The target is a SnoaL-like domain-containing protein from Oceanospirillales.

Target sequence: MQSEQILERFKQLYNTLDRDSLTFELLNAVYGDDIQFEDCFHNIKGIESLFEYFDNLYENVNYIHFDFENHWVDEDSGMLTWTMSYQHPKLNGGHLISVKGASQLDFKHGKVVRHRDYFDGGALLYEHIPLLKRIIFFLKNRLA

Starting minibinder: SDEAKFSALFSKLQKKVYKLIFKKIFEEGMDIDDFDFDDFLESDPEIREIIDEMLEIARKIANQ

Predicted structure:
Amino acid sequence: MQSEQILERFKQLYNTLDRDSLTFELLNAVYGDDIQFEDCFHNIKGIESLFEYFDNLYENVNYIHFDFENHWVDEDSGMLTWTMSYQHPKLNGGHLISVKGASQLDFKHGKVVRHRDYFDGGALLYEHIPLLKRIIFFLKNRLA
Amino acid sequence: SDEAKFSALFSKLQKKVYKLIFKKIFEEGMDIDDFDFDDFLESDPEIREIIDEMLEIARKIANQ
């Protein structure tokens, strides 16, 4: 299977996913059993752990959508850029949050075996839960 | 330097705190309004160790 075709199946997975459509079989059709997934919040190994993570994520977020933009492929790898939008009732007043990012993918036997996301953690989470002042306040109280 | 070590520990602290918050909110479904931030910082052994190191360095700097 050509890397371009694998990348298109990857995009189709994310265009299909929601709370009701997610299944282990749908995820395992794209991701290999020994998938290594990482981003700035996670380092997840294995398809069972990845499924559990996605199952929890789609249960707790009202809306997740990816607009895929550019991509590049080699024989065994791919890179793509995207804008992800999500809603959570307790963040940003329940309004849409948009995050630009990129995914670095390695392919083996027609499936994704490594997936590393690069995105602005600030845009995703930190700007909506500003903890800097709270951490500093905590530290100052302990210095007395 | 003590300042460089403190800054590195602060960055490490932020990473761990936001990683745990992501897990609590997006994976475990915790309501952010029920979140006790001080208790949270004191209950995680790795976070507590980082905080203890930062406080030790901060006290050292304050005594110079």

Nothing here was measured in a lab: every structure and every effect is a computational prediction.

## Mutant 1: E27H and I51L

The binder with E27H and I51L is predicted to underperform the parent, meaning the best design so far, here the starting one. Binder Glu27 hydrogen-bonds to target His42, lies against Tyr53 and makes a backbone hydrogen bond with Asn60, while binder Ile51 touches target Phe138. The mutant cannot be placed reliably. Histidine may be a poor substitute for the carboxylate, but either mutation could be responsible, and both are dropped.

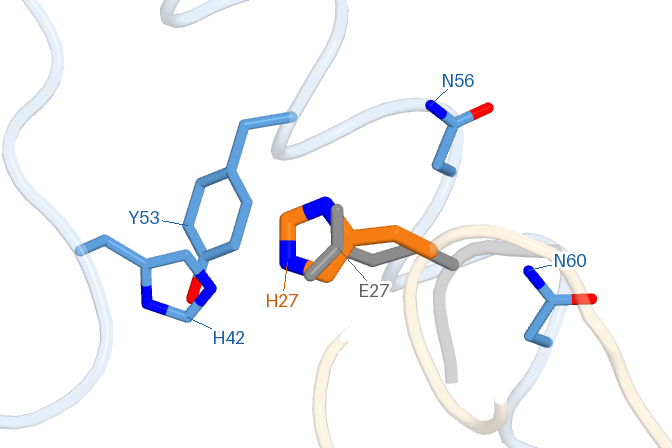
E27H, with the old side chain gray, the new one orange, and target His42, Tyr53, Asn56 and Asn60 blue. The close-ups each come from a single predicted structure, whose polar contacts are dashed; the text counts only contacts that most of the models share.

## Mutant 2: I25N and D38W

Following I25N and D38W, the binder is expected to bind far more weakly. In the parent, Ile25 of helix 1 rests on target His88, and Asp38 of helix 2 on target Phe138. No dependable complex emerges, so lost hydrophobic packing and an oversized tryptophan are only possible explanations. The parent stays.

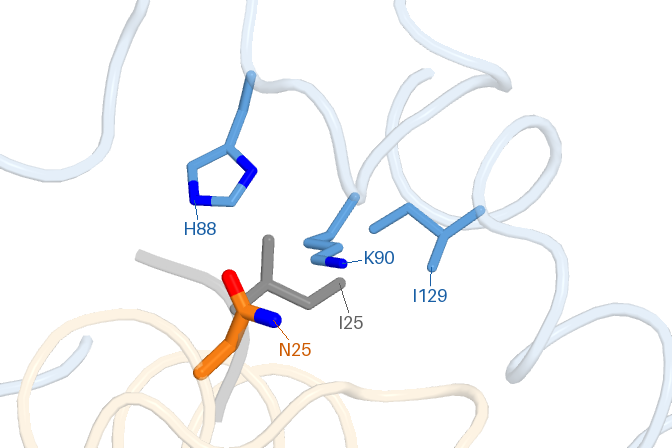
I25N beside target His88, Lys90 and Ile129.

## Mutant 3: Y18A

Y18A seems to leave predicted affinity about intact. Binder Tyr18, in helix 1, lies among target Leu125, Tyr126, Ile129 and Leu131, hydrogen-bonding to the backbone of Ile129 and Leu131. Alanine reaches only target Phe41 and Tyr126. However, binder Val17 now meets target Leu131, and binder Ile25 gains a backbone hydrogen bond with target His88. Such adjustments may offset the missing ring: a well-connected residue is not always a necessary one. The parent is retained.

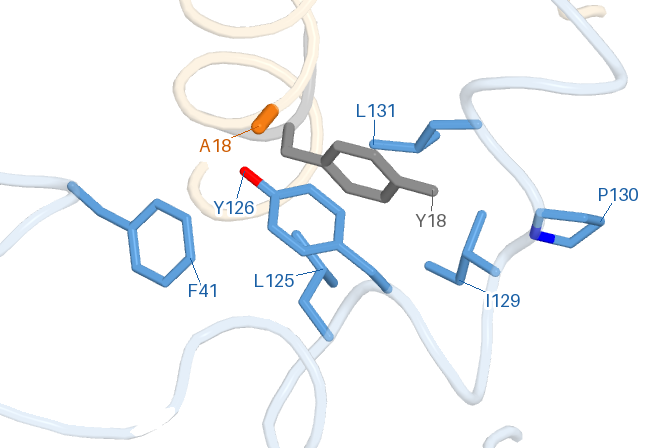
Y18A among target Phe41, Leu125, Tyr126, Ile129 and Leu131.

## Mutant 4: L55F

The computed outcome of L55F is a less stable complex. Leucine and phenylalanine at this helix 3 position both contact target Leu139, Arg142 and Leu143. Yet target Arg142 loses its salt bridge with binder Glu42, and its backbone loses a hydrogen bond from binder Arg59. The larger ring probably nudges these partners apart. Leu55 stays.

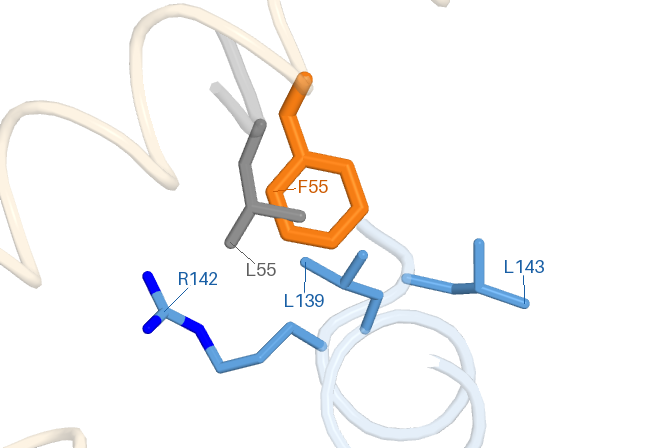
L55F against target Leu139, Arg142 and Leu143.

## Mutant 5: F10L and Y18A

The binder with F10L and Y18A is predicted to outbind the parent. Binder Phe10 spans target Leu132, Ile135 and Leu139, whereas leucine keeps only Leu132. Binder Ala18 again meets target Phe41 and Tyr126. Between the mutated sites, binder Leu13, Gln14 and Val17 now reach target Ile135, Leu132 and Leu131, respectively, suggesting that helix 1 settles more snugly without the large rings. Since Y18A alone is neutral, the gain appears to need F10L, by itself or in combination. This mutant becomes the parent.

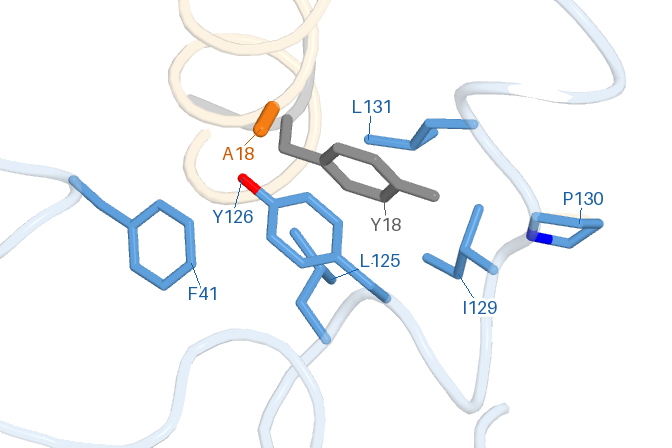
Y18A with target Phe41, Leu125, Tyr126, Ile129 and Leu131.

## Mutant 6: A18F and F22E

Following A18F and F22E, modelled binding is far weaker. The parent's Ala18 and Phe22 share target Phe41, with Phe22 also touching target His42 and Leu124. The mutant's position on the target is uncertain. Glutamate would bring charge into a largely nonpolar site, and a ring at binder position 18 might crowd it, but these effects cannot be separated here. Neither mutation is kept.

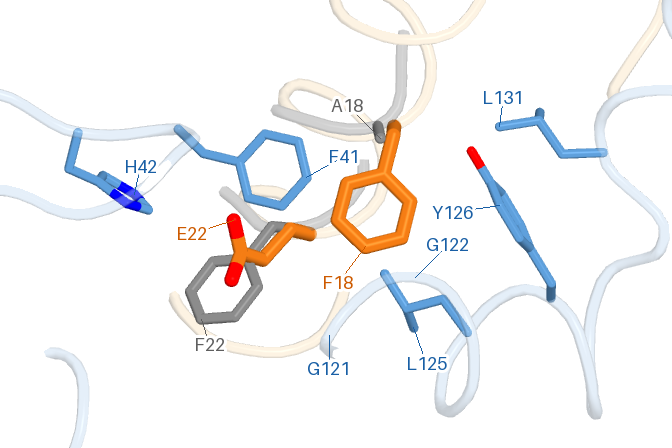
A18F and F22E near target Phe41, His42, Leu125 and Tyr126.

## Mutant 7: Q14R and G29L

Q14R with G29L seems to diminish predicted affinity greatly. Binder Gln14 leans on target Leu132, while binder Gly29, in the loop after helix 1, only grazes target Asn60. There is no trustworthy arrangement of the mutant to inspect. Arginine's charge may suit its hydrophobic surroundings poorly, or the loop may need glycine's backbone freedom. The parent stands.

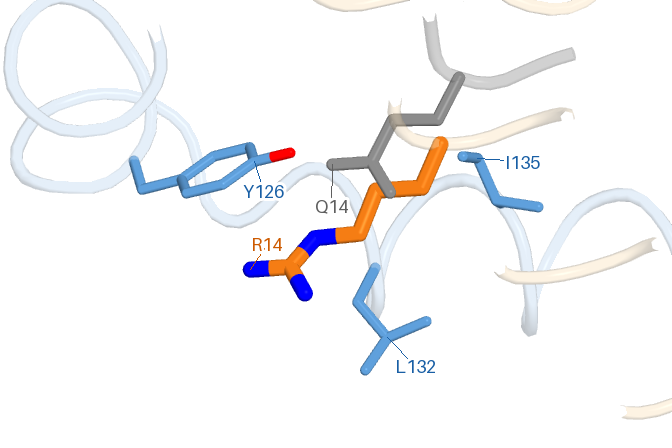
Q14R near target Tyr126, Leu132 and Ile135.

## Mutant 8: Q14H

The predicted outcome of Q14H is a more stable complex. Where glutamine touches only target Leu132, histidine also reaches Tyr126, Leu131 and Ile135. Its flat, usually uncharged ring plausibly fits this hydrophobic patch better than a flexible amide or a long, charged arginine. As a lone mutation it earns the credit, and His14 is carried forward.

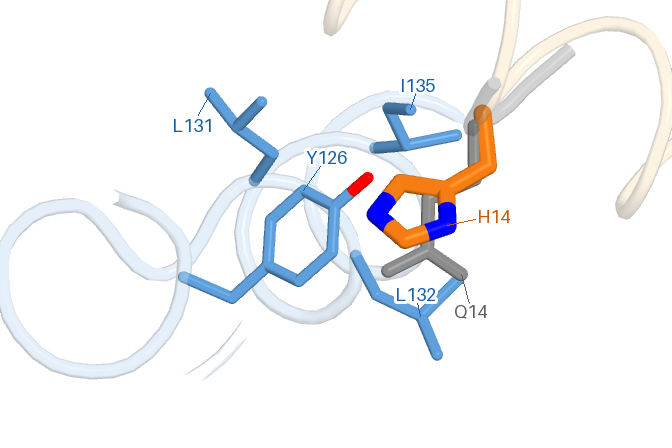
Q14H among target Tyr126, Leu131, Leu132 and Ile135.

## Mutant 9: M30V and A62K

The binder with M30V and A62K is expected to outbind the parent. Loop position 30 has no lasting contact with the target before or after, and the new Lys62 in helix 3 merely brushes target Leu143. Binder Arg48 no longer sits near target Arg142, which may ease repulsion between positive charges, but direct contacts do not explain the gain. Both mutations join the parent.

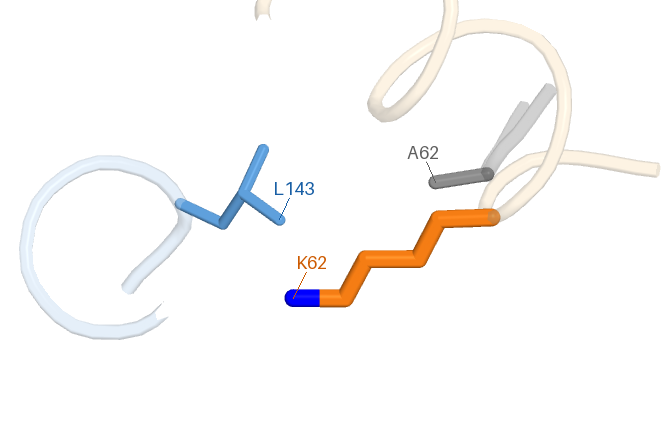
A62K beside target Leu143.

## Mutant 10: F22D

Following F22D, the binder is predicted to bind far more weakly. Aspartate still touches target Phe41 and even hydrogen-bonds to His42, but it gives up the ring's packing against His42 and Leu124. Binder Phe26 also loses target Leu124. A hydrogen bond apparently cannot repay the cost of removing a broad hydrophobic surface and partly burying a charge. This fits the result with glutamate in mutant 6, and Phe22 stays.

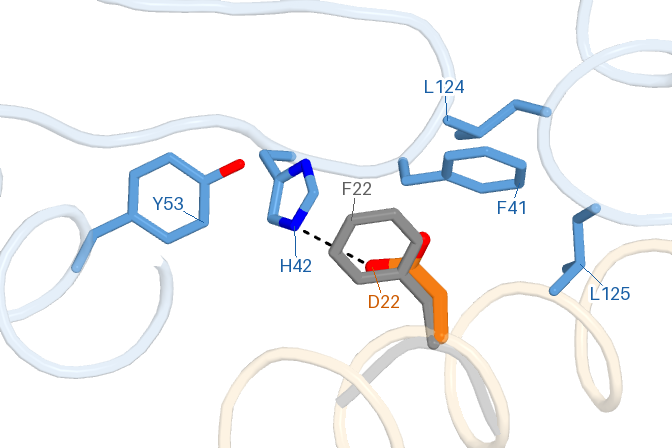
F22D with target Phe41, His42, Tyr53, Leu124 and Leu125.

## Mutant 11: D38G and L41V

D38G with L41V seems to diminish computed affinity sharply. Both original helix 2 residues lie against target Phe138. Valine keeps that contact, while glycine hardly reaches it. Farther away, binder Val17 loses target Leu131, and binder Met54 loses target Leu139. Glycine and valine are smaller than the residues they replace and less favorable in helices, so a loosened helix 2 may disturb the wider interface. Both are discarded.

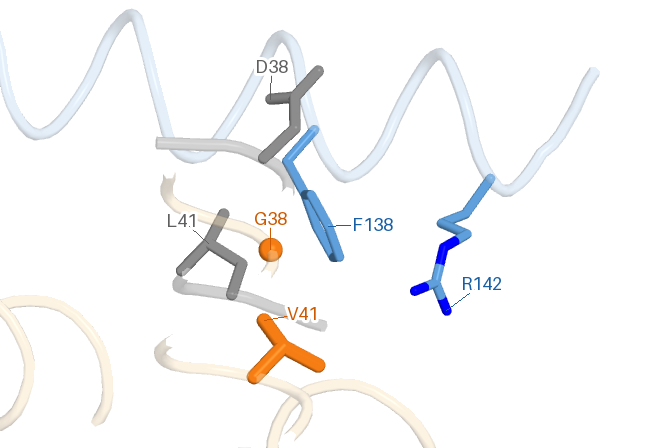
L41V and D38G near target Phe138 and Arg142.

## Mutant 12: S11A

The modelled outcome of S11A is an essentially unchanged complex. Neither serine nor alanine at this helix 1 position makes a persistent target contact, so there is probably little to gain or lose. The parent keeps Ser11.

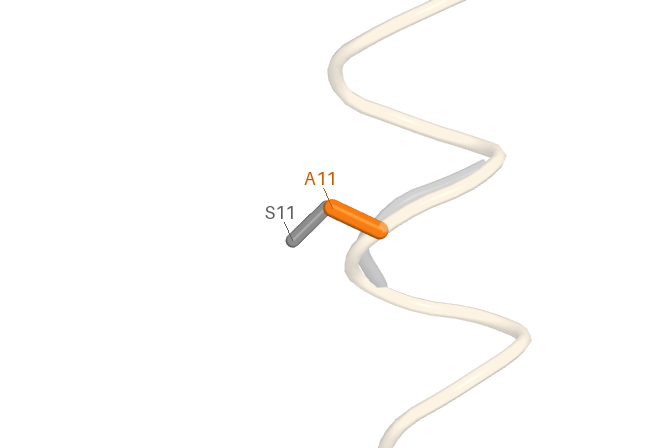
S11A, with no target residue close enough to be drawn.

## Mutant 13: F6Y and I47L

The binder with F6Y and I47L is predicted to outbind the parent. Either ring at binder position 6 only skims target Leu139, and position 47 in helix 3 has no steady partner on the target. The contacts offer no explanation, though an effect on the binder's own fold is conceivable. Both mutations are carried forward.

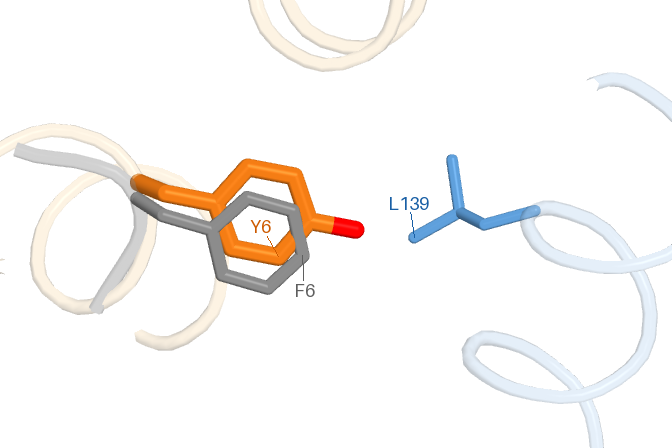
F6Y beside target Leu139.

## Mutant 14: L10I and A18F

Following L10I and A18F, binding is expected to be far weaker. Binder Ile10 keeps target Leu132 and adds Ile136. Binder Phe18 keeps alanine's partners and adds target Gly121, Leu125 and Leu131. Meanwhile, binder Ile25 loses its backbone hydrogen bond with target His88, and binder Phe26 shifts from target Leu124 to Leu125. More local contact need not mean a better fit: the ring, the branched isoleucine or both may displace helix 1. The parent is retained.

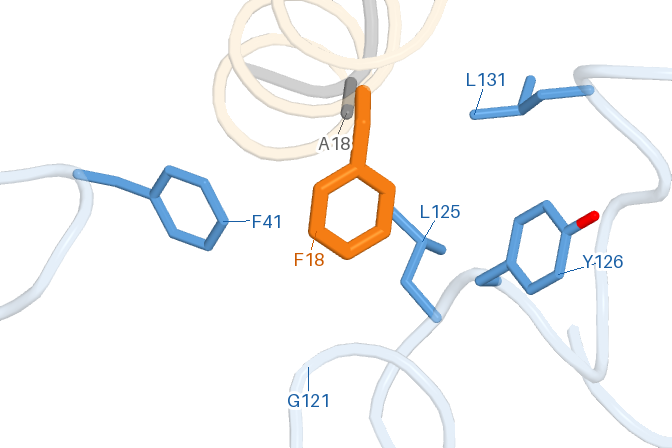
A18F among target Phe41, Gly121, Leu125, Tyr126 and Leu131.

## Mutant 15: F26W and D31S

F26W with D31S seems to diminish predicted affinity severely. Binder Phe26 nestles among target Val61, Tyr86, His88, Leu91 and Leu124, and binder Asp31 forms a salt bridge with target Lys90. The mutant finds no convincing placement. Tryptophan may overfill the pocket, and serine cannot supply the negative charge, but their shares of the loss are unknown. Neither is adopted.

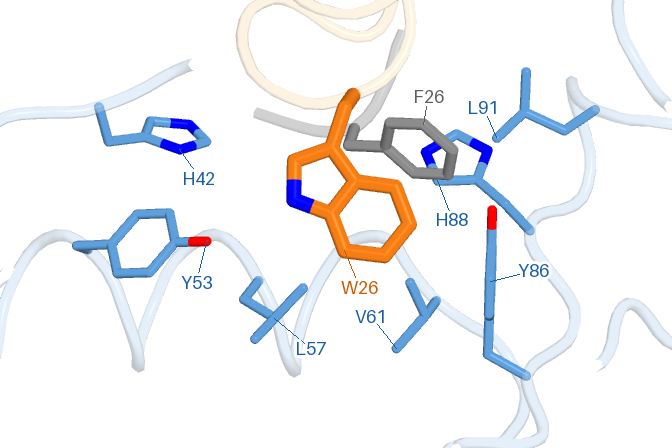
F26W near target Leu57, Val61, Tyr86, His88 and Leu91.

## Mutant 16: F37K and K62R

The computed outcome of F37K with K62R is a much less stable complex. Binder Phe37, in helix 2, covers target Leu131, Arg134 and Ile135, whereas lysine holds none of them. Helix 1 contacts shift too, with binder Leu13 leaving target Ile135 and binder His14 leaving target Leu131. Binder Arg62 only grazes target Leu143 and Ala144. F37K is the likelier cause, since it trades hydrophobic packing for a positive charge near target Arg134, though it is not tested alone. The parent stays.

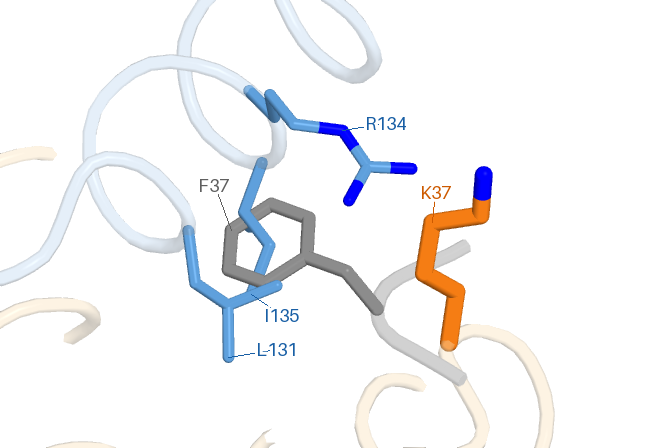
F37K beside target Leu131, Arg134 and Ile135.

## Mutant 17: D31T and I32V

The binder with D31T and I32V is predicted to underperform the parent by a wide margin. In the parent's loop, Asp31 pairs with target Lys90, and Ile32 lies against target Lys90 and Ile129. The mutant complex is too uncertain to interpret. Losing the carboxylate, as in mutant 15, may matter, but so may shortening the isoleucine. Both mutations are dropped.

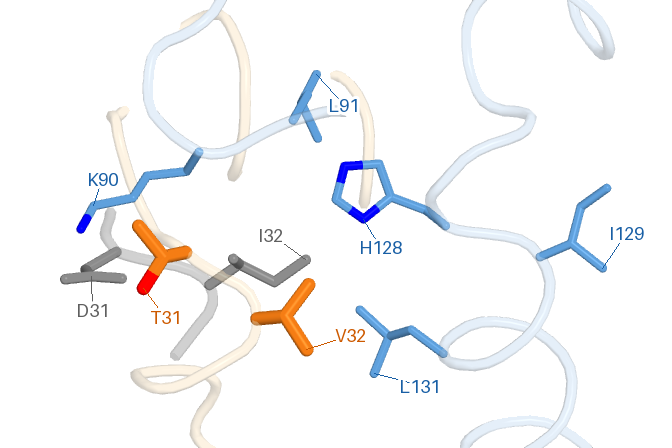
I32V and D31T near target Lys90, Leu91, His128 and Ile129.

## What the target favors

The best design is mutant 13, which carries F6Y, F10L, Q14H, Y18A, M30V, I47L and A62K. It is predicted to bind far better than the starting design, and its interface is modelled with confidence.

Final sequence: SDEAKYSALLSKLHKKVAKLIFKKIFEEGVDIDDFDFDDFLESDPELREIIDEMLEIARKIKNQ

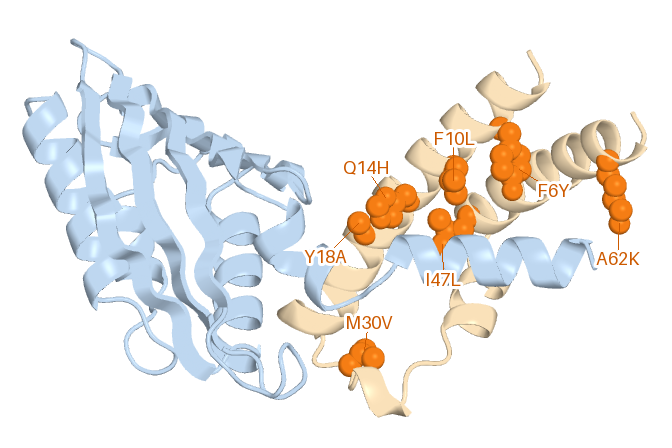
The final complex, with the target pale blue, the binder pale orange and side chains that differ from the start as orange spheres.

The predictions favor a helix 1 that fits closely against a mostly hydrophobic surface. The clearest single-mutation evidence supports binder Phe22, against target Phe41, His42 and Leu124, and binder His14, against target Tyr126, Leu131, Leu132 and Ile135. Leucine at binder position 10 with alanine at 18 is preferred to the other pairings tried. Paired mutations more tentatively support keeping binder Ile25, Phe26 and Glu27 at the end of that helix.

Beyond helix 1, the predictions favor an acidic loop, with binder Asp31 and Asp33 facing target Lys90 and Ile32 between them. They also favor hydrophobic coverage of the target's helical end: binder Phe37 on target Leu131 and Ile135, binder Leu41 on target Phe138, and binder Leu55 on target Leu139 and Leu143, with binder Glu42 able to reach target Arg142.

They disfavor a negative charge at binder position 22 and a bulky ring at 55. Less certainly, they also argue against a positive charge at 37, tryptophan at 26, removing the charge at 31 and placing poor helix formers in helix 2.